Q: The target is a YolD-like protein from Bacillota: MVNDRGSIKWTSIMMPEHIEMLQEMWKEQDYKEKPILDEQQKEEINTKLLMALANDLTVELKYFDKHDFYKVKGKITSINKQNKYISIAGQRLPFECIMDVWIK

The starting minibinder is: SMEDLRYIMSELERYERMIEEGKMGSDAAAESLARFLEEAARIADRNFSRKQVMQVVLRIIRLLQHPKIPPRARQVAFLAFRGLMAIYEALPQ

Here is the predicted structure of the unmutated complex.
Amino acid sequence: MVNDRGSIKWTSIMMPEHIEMLQEMWKEQDYKEKPILDEQQKEEINTKLLMALANDLTVELKYFDKHDFYKVKGKITSINKQNKYISIAGQRLPFECIMDVWIK
Amino acid sequence: SMEDLRYIMSELERYERMIEEGKMGSDAAAESLARFLEEAARIADRNFSRKQVMQVVLRIIRLLQHPKIPPRARQVAFLAFRGLMAIYEALPQ
């Protein structure tokens, strides 16, 4: 006698919970991982940010948030060293999320 | 001196053109850039105002950020950027 309980049920039944599980699995396949920056990359980023603030330069930042990369362009309005974030284009970005900086 | 600044900026412009033309990929070209930037840093440290050092820094950033810059030339440009920023920070405003 065959293993009816497992095989037949799985192939014959598409429940809403299983569809939602598949959809979530497909969404997760598109997730990106946060890169690990070496010390030279971190130093370049930090130096560019401080220089751009001090000289009122426009920058474009690449940052990582919730499984993807984003860009924002503008002038840095402040750097909060104690709480470890910068302010740019009306938003606060933690230092640790900043992946690259371009001085424009 | 203004003559020194003009020389350095002219050379940086020449290196930028070489990067754009794909002529900076060899070790010899990266070494040439390194020797020039070491000389430029010595001149800047000895003779330049804070403002003049920043002018040089901004031009080096153009090399550093250039989309065609080869890896060894980029490494040289980064070291120069770091060194000149240290000189800049040490100078009185």

Where do the two meet?

A: The site is a helical stretch of the target, running from polar Gln40 and acidic Glu43 and Glu44 past Thr47 and Lys48 to Met51 and Asn55. Nearby lie Leu57, in a loop, and a strand bearing Trp102 and Ile103. The binder faces them with helices 3 and 4. All structures and binding changes here are computed predictions, not laboratory measurements.

Q: On binder helix 4, Arg74 and Arg82 form salt bridges with target Glu44 and Glu43 respectively, while Phe78 rests on both glutamates and Gln40. Could mutating all three to Asn cost some grip?

A: Yes, the predicted grip loosens, and no reliable pose emerges. Short, neutral Asn probably replaces neither the charges nor the ring.

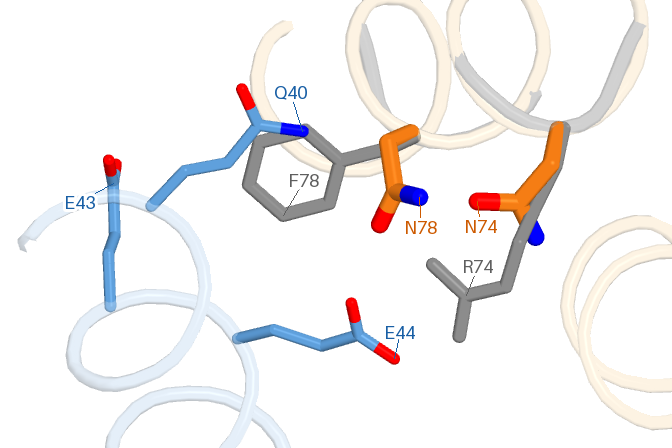
Phe78 to Asn and Arg74 to Asn, overlaid on the earlier pose, with old side chains gray, new ones orange, and target Gln40, Glu43 and Glu44 blue. Here and below, any dashes link polar atoms that lie close in one sampled model; a bond that most other predictions lack is treated as absent in the text.

Q: True or false: Phe78 to Trp alone, over those same target residues, weakens binding.

A: True, predicted binding is weaker, and the placement is uncertain. The larger ring may fit poorly among its present neighbours.

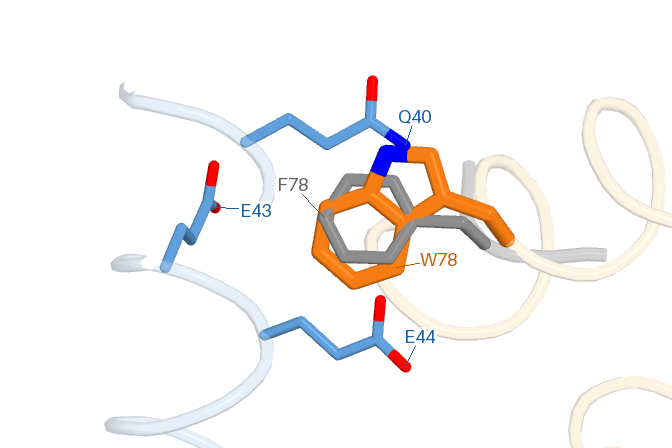
Phe78 to Trp, near target Gln40, Glu43 and Glu44.

Q: Leu64, on helix 3, grazes target Glu44 and Lys48. Is Leu64 to Phe, with Arg74 to Asp and Phe78 to Ser, a gain, a loss or neutral?

A: A predicted loss, without a dependable pose. Asp74 may repel target Glu44, though the mutations' effects cannot be separated.

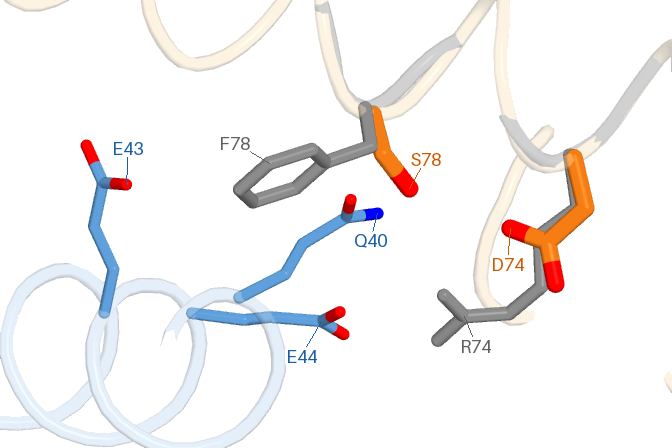
Phe78 to Ser and Arg74 to Asp, overlaid on the earlier pose, near target Gln40, Glu43 and Glu44.

Q: Leu58, on helix 3, brushes target Met51 and Leu57. Does the binder attach better after Leu58 to Phe?

A: No, it is predicted to attach less well. Its contacts are unclear, but a rigid ring may be too bulky here.

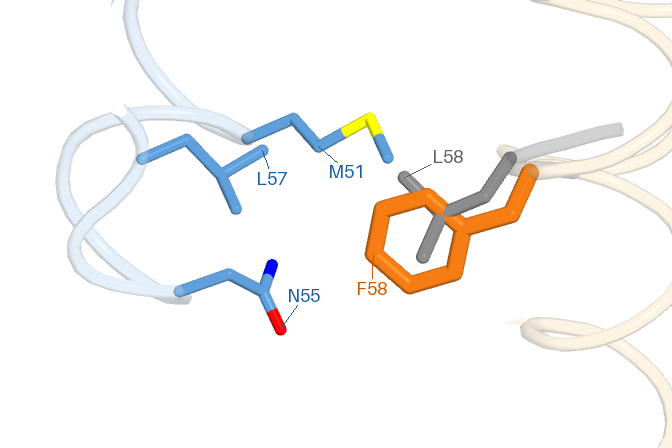
Leu58 to Phe, near target Met51, Asn55 and Leu57.

Q: Met54, on helix 3, touches target Met51, and Phe81, on helix 4, covers target Thr47 and Lys48. How would Met54 to Ser, Phe78 to Arg and Phe81 to Arg fare together?

A: Far better in the prediction, so this becomes the baseline, the design that further trials build on. The pose shifts. Arg78 pairs with target Glu44, Arg81 pairs with both glutamates, and Ser54 still touches target Met51. Leu58 settles against target Asn55 and Leu57, while Arg74 loses its salt bridge and binder Gln65 leaves target Lys48. Positive charge plausibly suits the acidic patch, but no single mutation can take the credit.

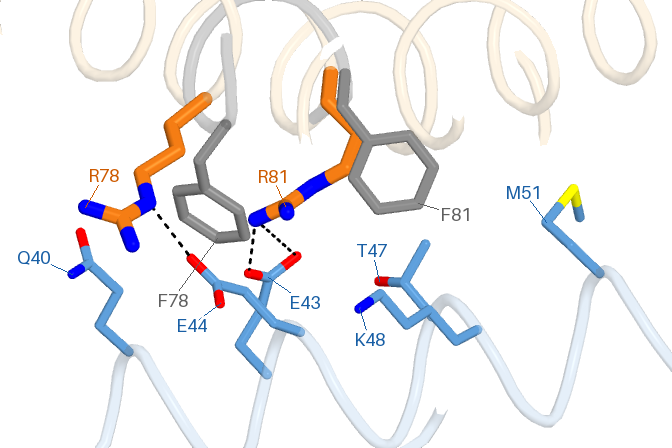
Phe81 to Arg and Phe78 to Arg, near target Gln40, Glu43, Glu44 and Thr47.

Q: Arg78 now rests on target Gln40 besides pairing with Glu44. Could Arg78 to Trp cost some grip?

A: No, the modelled grip tightens, and this is the new baseline. Trp78 lies across target Gln40, Glu43 and Glu44 and hydrogen-bonds to the Gln40 backbone. Arg74 regains target Glu44, which Arg81 trades for a hydrogen bond to target Thr47. Since Trp78 hurts the starting design, its value probably depends on the changes at binder positions 54 and 81.

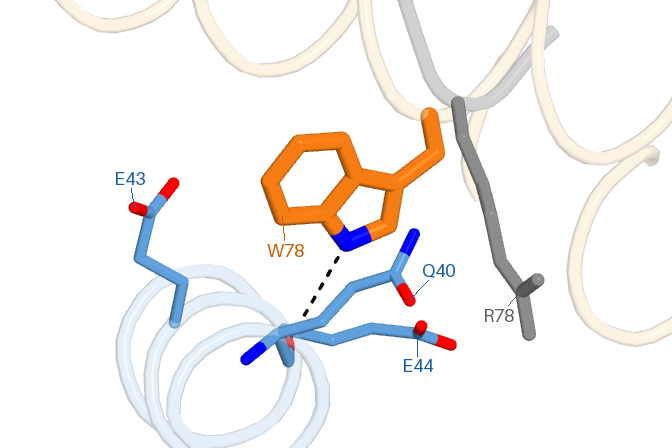
Arg78 to Trp, near target Gln40, Glu43 and Glu44.

Q: Ser54 touches target Met51, Leu64 skims target Glu44, and Met85, on helix 4, covers target Thr47 and Met51. Label Ser54 to Ala, Leu64 to Asp and Met85 to Ile as gain, loss or neutral.

A: A large predicted loss, with no settled pose. Possible causes include the missing hydroxyl, an acid beside target Glu44, and branched Ile replacing flexible Met.

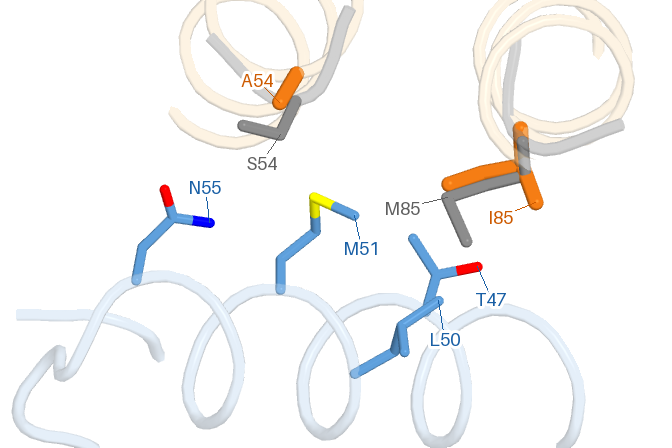
Met85 to Ile and Ser54 to Ala, near target Thr47, Leu50, Met51 and Asn55.

Q: Tyr7, on helix 1, has no steady target contact. Arg81 bonds with target Glu43 and Thr47, and Tyr88, on helix 4, meets target Met51. Do Tyr7 to Arg, Arg81 to Leu and Tyr88 to Phe improve attachment?

A: No, predicted attachment is about as before, so the baseline stays. Leu81 rests on target Thr47 and Phe88 on target Met51, while Ser54's Met51 contact and Trp78's hydrogen bond lapse. Arg81's salt bridge seems dispensable.

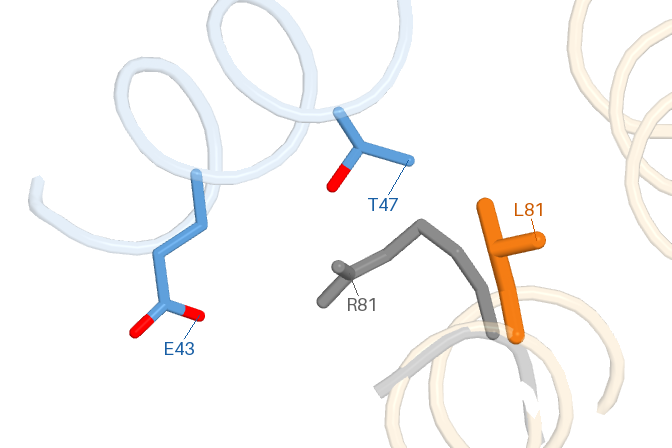
Arg81 to Leu, near target Glu43 and Thr47.

Q: On binder helix 3, Lys51 has no steady partner, while Gln65 touches target Lys48 and Trp102 and hydrogen-bonds to the Ile103 backbone. How would Lys51 to Arg and Gln65 to Ile fare, with Trp78 to Tyr over the acidic patch?

A: Likely far worse than the baseline, and no trustworthy pose is predicted. Ile cannot make Gln65's hydrogen bond, and Tyr offers less surface than Trp; either could matter.

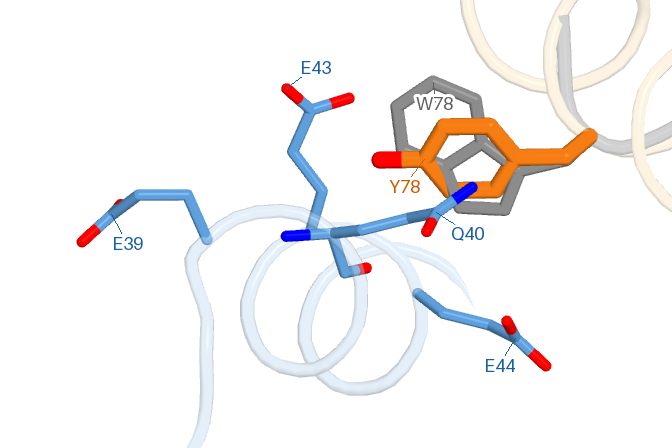
Trp78 to Tyr, overlaid on the earlier pose, near target Gln40, Glu43 and Glu44.

Q: Val57, on helix 3, joins Met85 against target Met51, and Arg74 pairs with target Glu44. Could Val57 to Arg, Arg74 to Leu and Met85 to His cost some grip?

A: Yes, the computed grip loosens greatly, leaving the pose unresolved. Polar groups probably suit target Met51 poorly, and Leu cannot form a salt bridge.

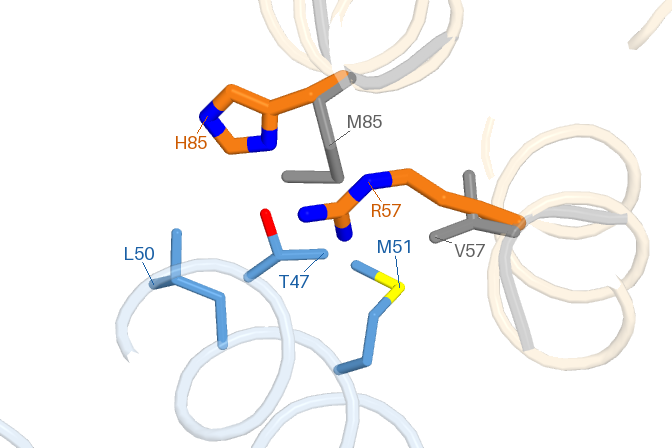
Met85 to His and Val57 to Arg, overlaid on the earlier pose, near target Thr47, Leu50 and Met51.

Q: True or false: Leu64 to Ile and Arg74 to Lys, both by target Glu44, plus Tyr88 to Phe on target Met51, weaken binding.

A: True, predicted binding is far weaker, with no clear pose to explain it. Phe88 is tolerated in an earlier combination, so suspicion falls on Lys74's shorter reach or Ile64's different branching.

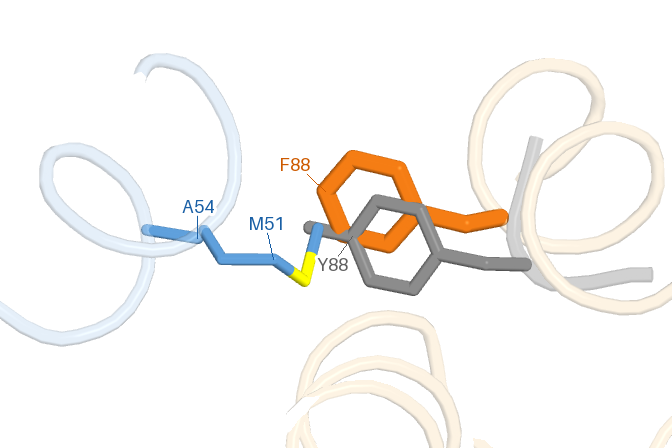
Tyr88 to Phe, near the target's Met51 and Ala54.

Q: Is Ser54 to Ala alone, against target Met51, a gain, a loss or neutral?

A: A large predicted loss. Binder Ala54 only grazes target Met51, and binder Ile61 loses it. Trp78 gains a hydrogen bond to target Glu44 but loses the Gln40 backbone bond and its Glu43 contact. The hydroxyl may help seat the whole interface.

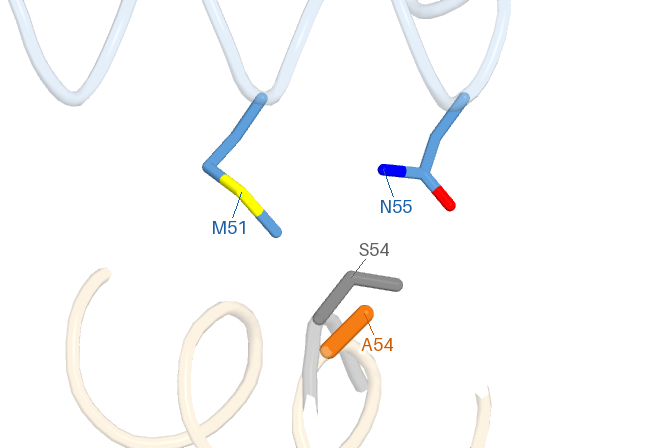
Ser54 to Ala, near target Met51 and Asn55.

Q: Does the binder attach better after Arg81 to Tyr, where Arg bonds with target Glu43 and Thr47?

A: No, it is expected to attach far less well, and its position is uncertain. With Arg and Leu both tolerated, a ring here may crowd Trp78. That would also fit the poor showing of Trp78 alongside Phe81.

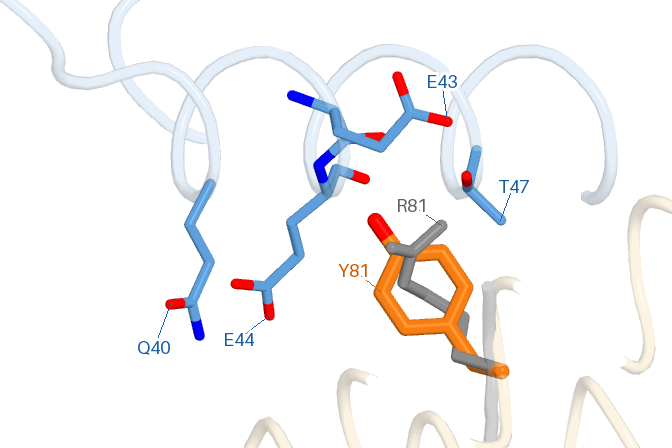
Arg81 to Tyr, near target Gln40, Glu43, Glu44 and Thr47.

Q: Ile61, on helix 3, nestles among target Lys48, Met51 and Ile103. How would Ile61 to Val fare, with Lys51 to Ser off the interface and Met85 to Leu over target Thr47 and Met51?

A: Far worse than the baseline, by prediction, with no reliable pose. Shorter side chains may leave gaps around target Met51.

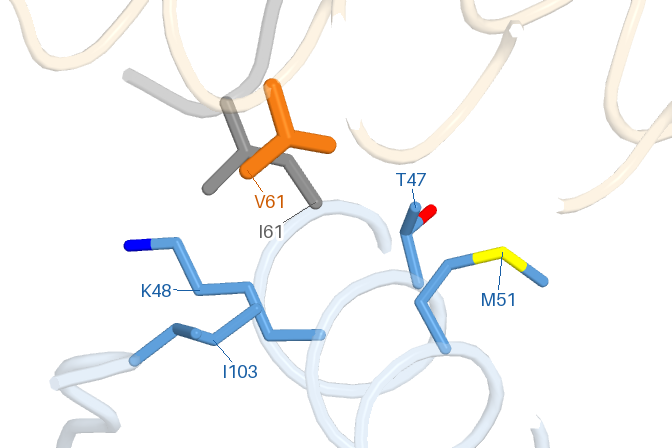
Ile61 to Val, near target Thr47, Lys48, Met51 and Ile103.

Q: Val57 and Leu58 both lean on target Met51, and Arg82 pairs with target Glu43. Could Val57 to Asn, Leu58 to Asn and Arg82 to His cost some grip?

A: Yes, the predicted grip loosens sharply, and the contacts cannot be assigned. The amides probably spoil a hydrophobic patch, and mostly neutral His is a poor substitute for Arg.

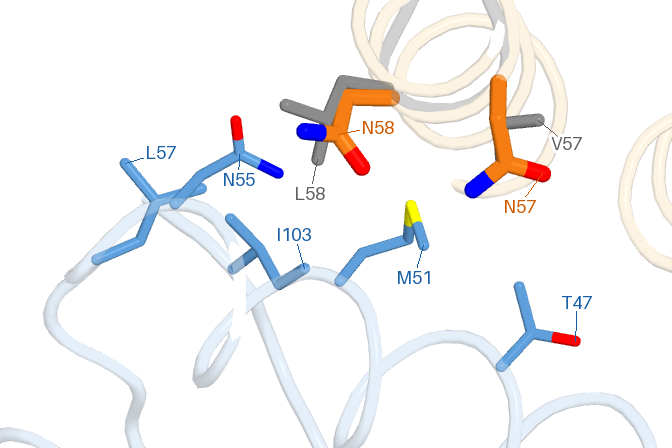
Leu58 to Asn and Val57 to Asn, overlaid on the earlier pose, near target Met51, Asn55 and Leu57.

Q: Ala80, on helix 4, makes no steady target contact. True or false: Ala80 to Gly weakens binding.

A: False, predicted binding strengthens, and Gly80 joins the baseline. It makes no steady contact either, although neighbouring Arg81 now also lies against target Glu43. The contacts hardly explain this gain.

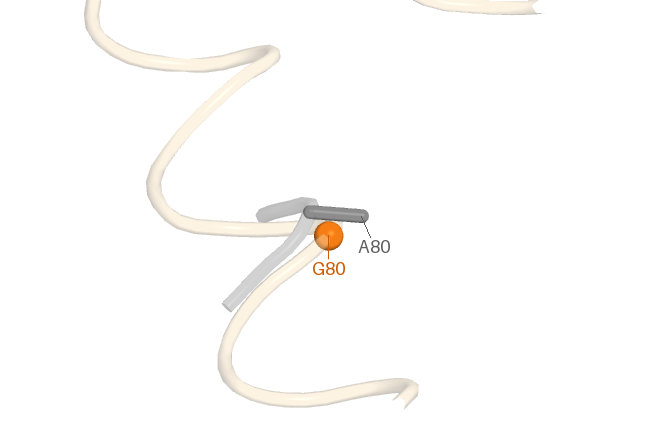
Ala80 to Gly, with no target residue close enough to draw.

Q: Arg74 and Arg82 pair with the target's glutamates, and Glu89, on helix 4, brushes target Leu50. Label Arg74 to Leu, Arg82 to Tyr and Glu89 to Val as gain, loss or neutral.

A: A large computed loss, without a credible pose. Removing both salt bridges is a likely cause.

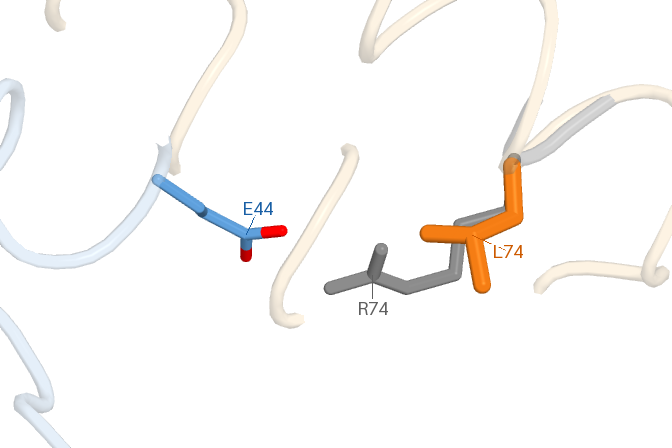
Arg74 to Leu, overlaid on the earlier pose, near target Glu44.

Q: Ala77, on helix 4, lacks a steady partner, Arg81 holds target Glu43 and Thr47, and Glu89 skims target Leu50. Do Ala77 to Gly, Arg81 to Leu and Glu89 to Gln improve attachment?

A: Yes, predicted attachment improves, and all three are kept. Gly77 and Leu81 have no steady target contact, and Gln89 only skims Leu50. Elsewhere, Ser54 swaps target Met51 for a hydrogen bond to target Asn55, and binder Arg62 bonds to the target's Lys104 backbone. Trp78 leaves target Gln40, and Arg74 nears the like-charged target Lys48. The binder may be reseating itself, but which mutation drives that is unclear.

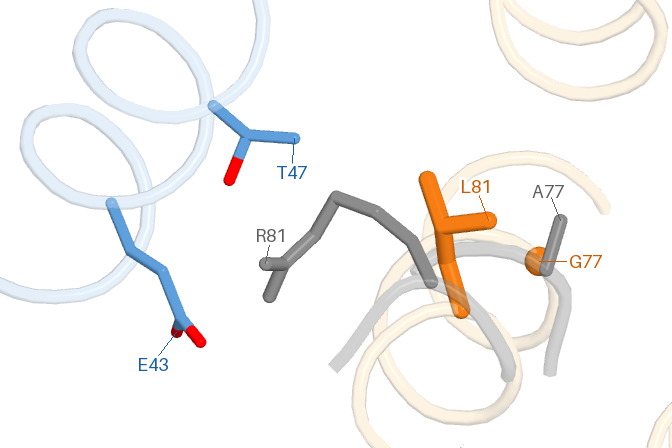
Arg81 to Leu and Ala77 to Gly, near target Glu43 and Thr47.

Q: Which design comes out best overall?

A: That last baseline, predicted to bind far better than the start: SMEDLRYIMSELERYERMIEEGKMGSDAAAESLARFLEEAARIADRNFSRKQVSQVVLRIIRLLQHPKIPPRARQVGWLGLRGLMAIYQALPQ

It carries Met54 to Ser, Ala77 to Gly, Phe78 to Trp, Ala80 to Gly, Phe81 to Leu and Glu89 to Gln.

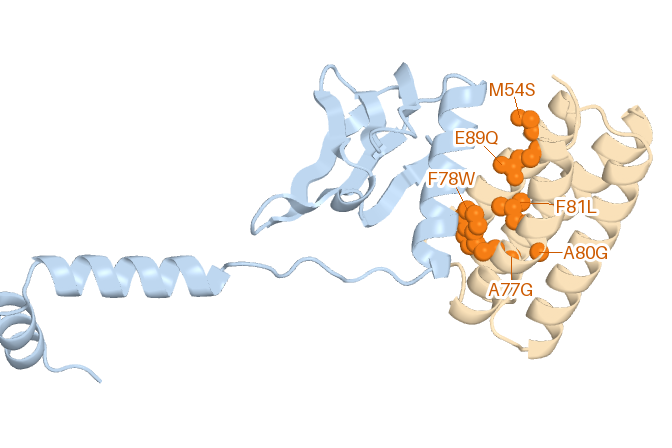
The final complex, with the target pale blue, the binder pale orange, and side chains that differ from the start as orange spheres.

Q: What does this target want from a binder?

A: The predictions favor hydrophobic cover for target Met51 from binder Val57, Leu58, Ile61, Met85 and Tyr88. They favor hydrogen-bonding side chains around it, with Ser54 reaching target Asn55, and Gln65 and Arg62 reaching the target backbone at Ile103 and Lys104. At the acidic end, they favor Arg74 and Arg82 opposite target Glu44 and Glu43, and a broad Trp78, apparently provided that position 81 is not aromatic.

They disfavor Ala at binder position 54, Phe at 58 and Tyr at 81, each tried alone. Combinations that remove those two arginines, or put shorter or polar side chains in the hydrophobic patch, also fare poorly, though the blame there is shared.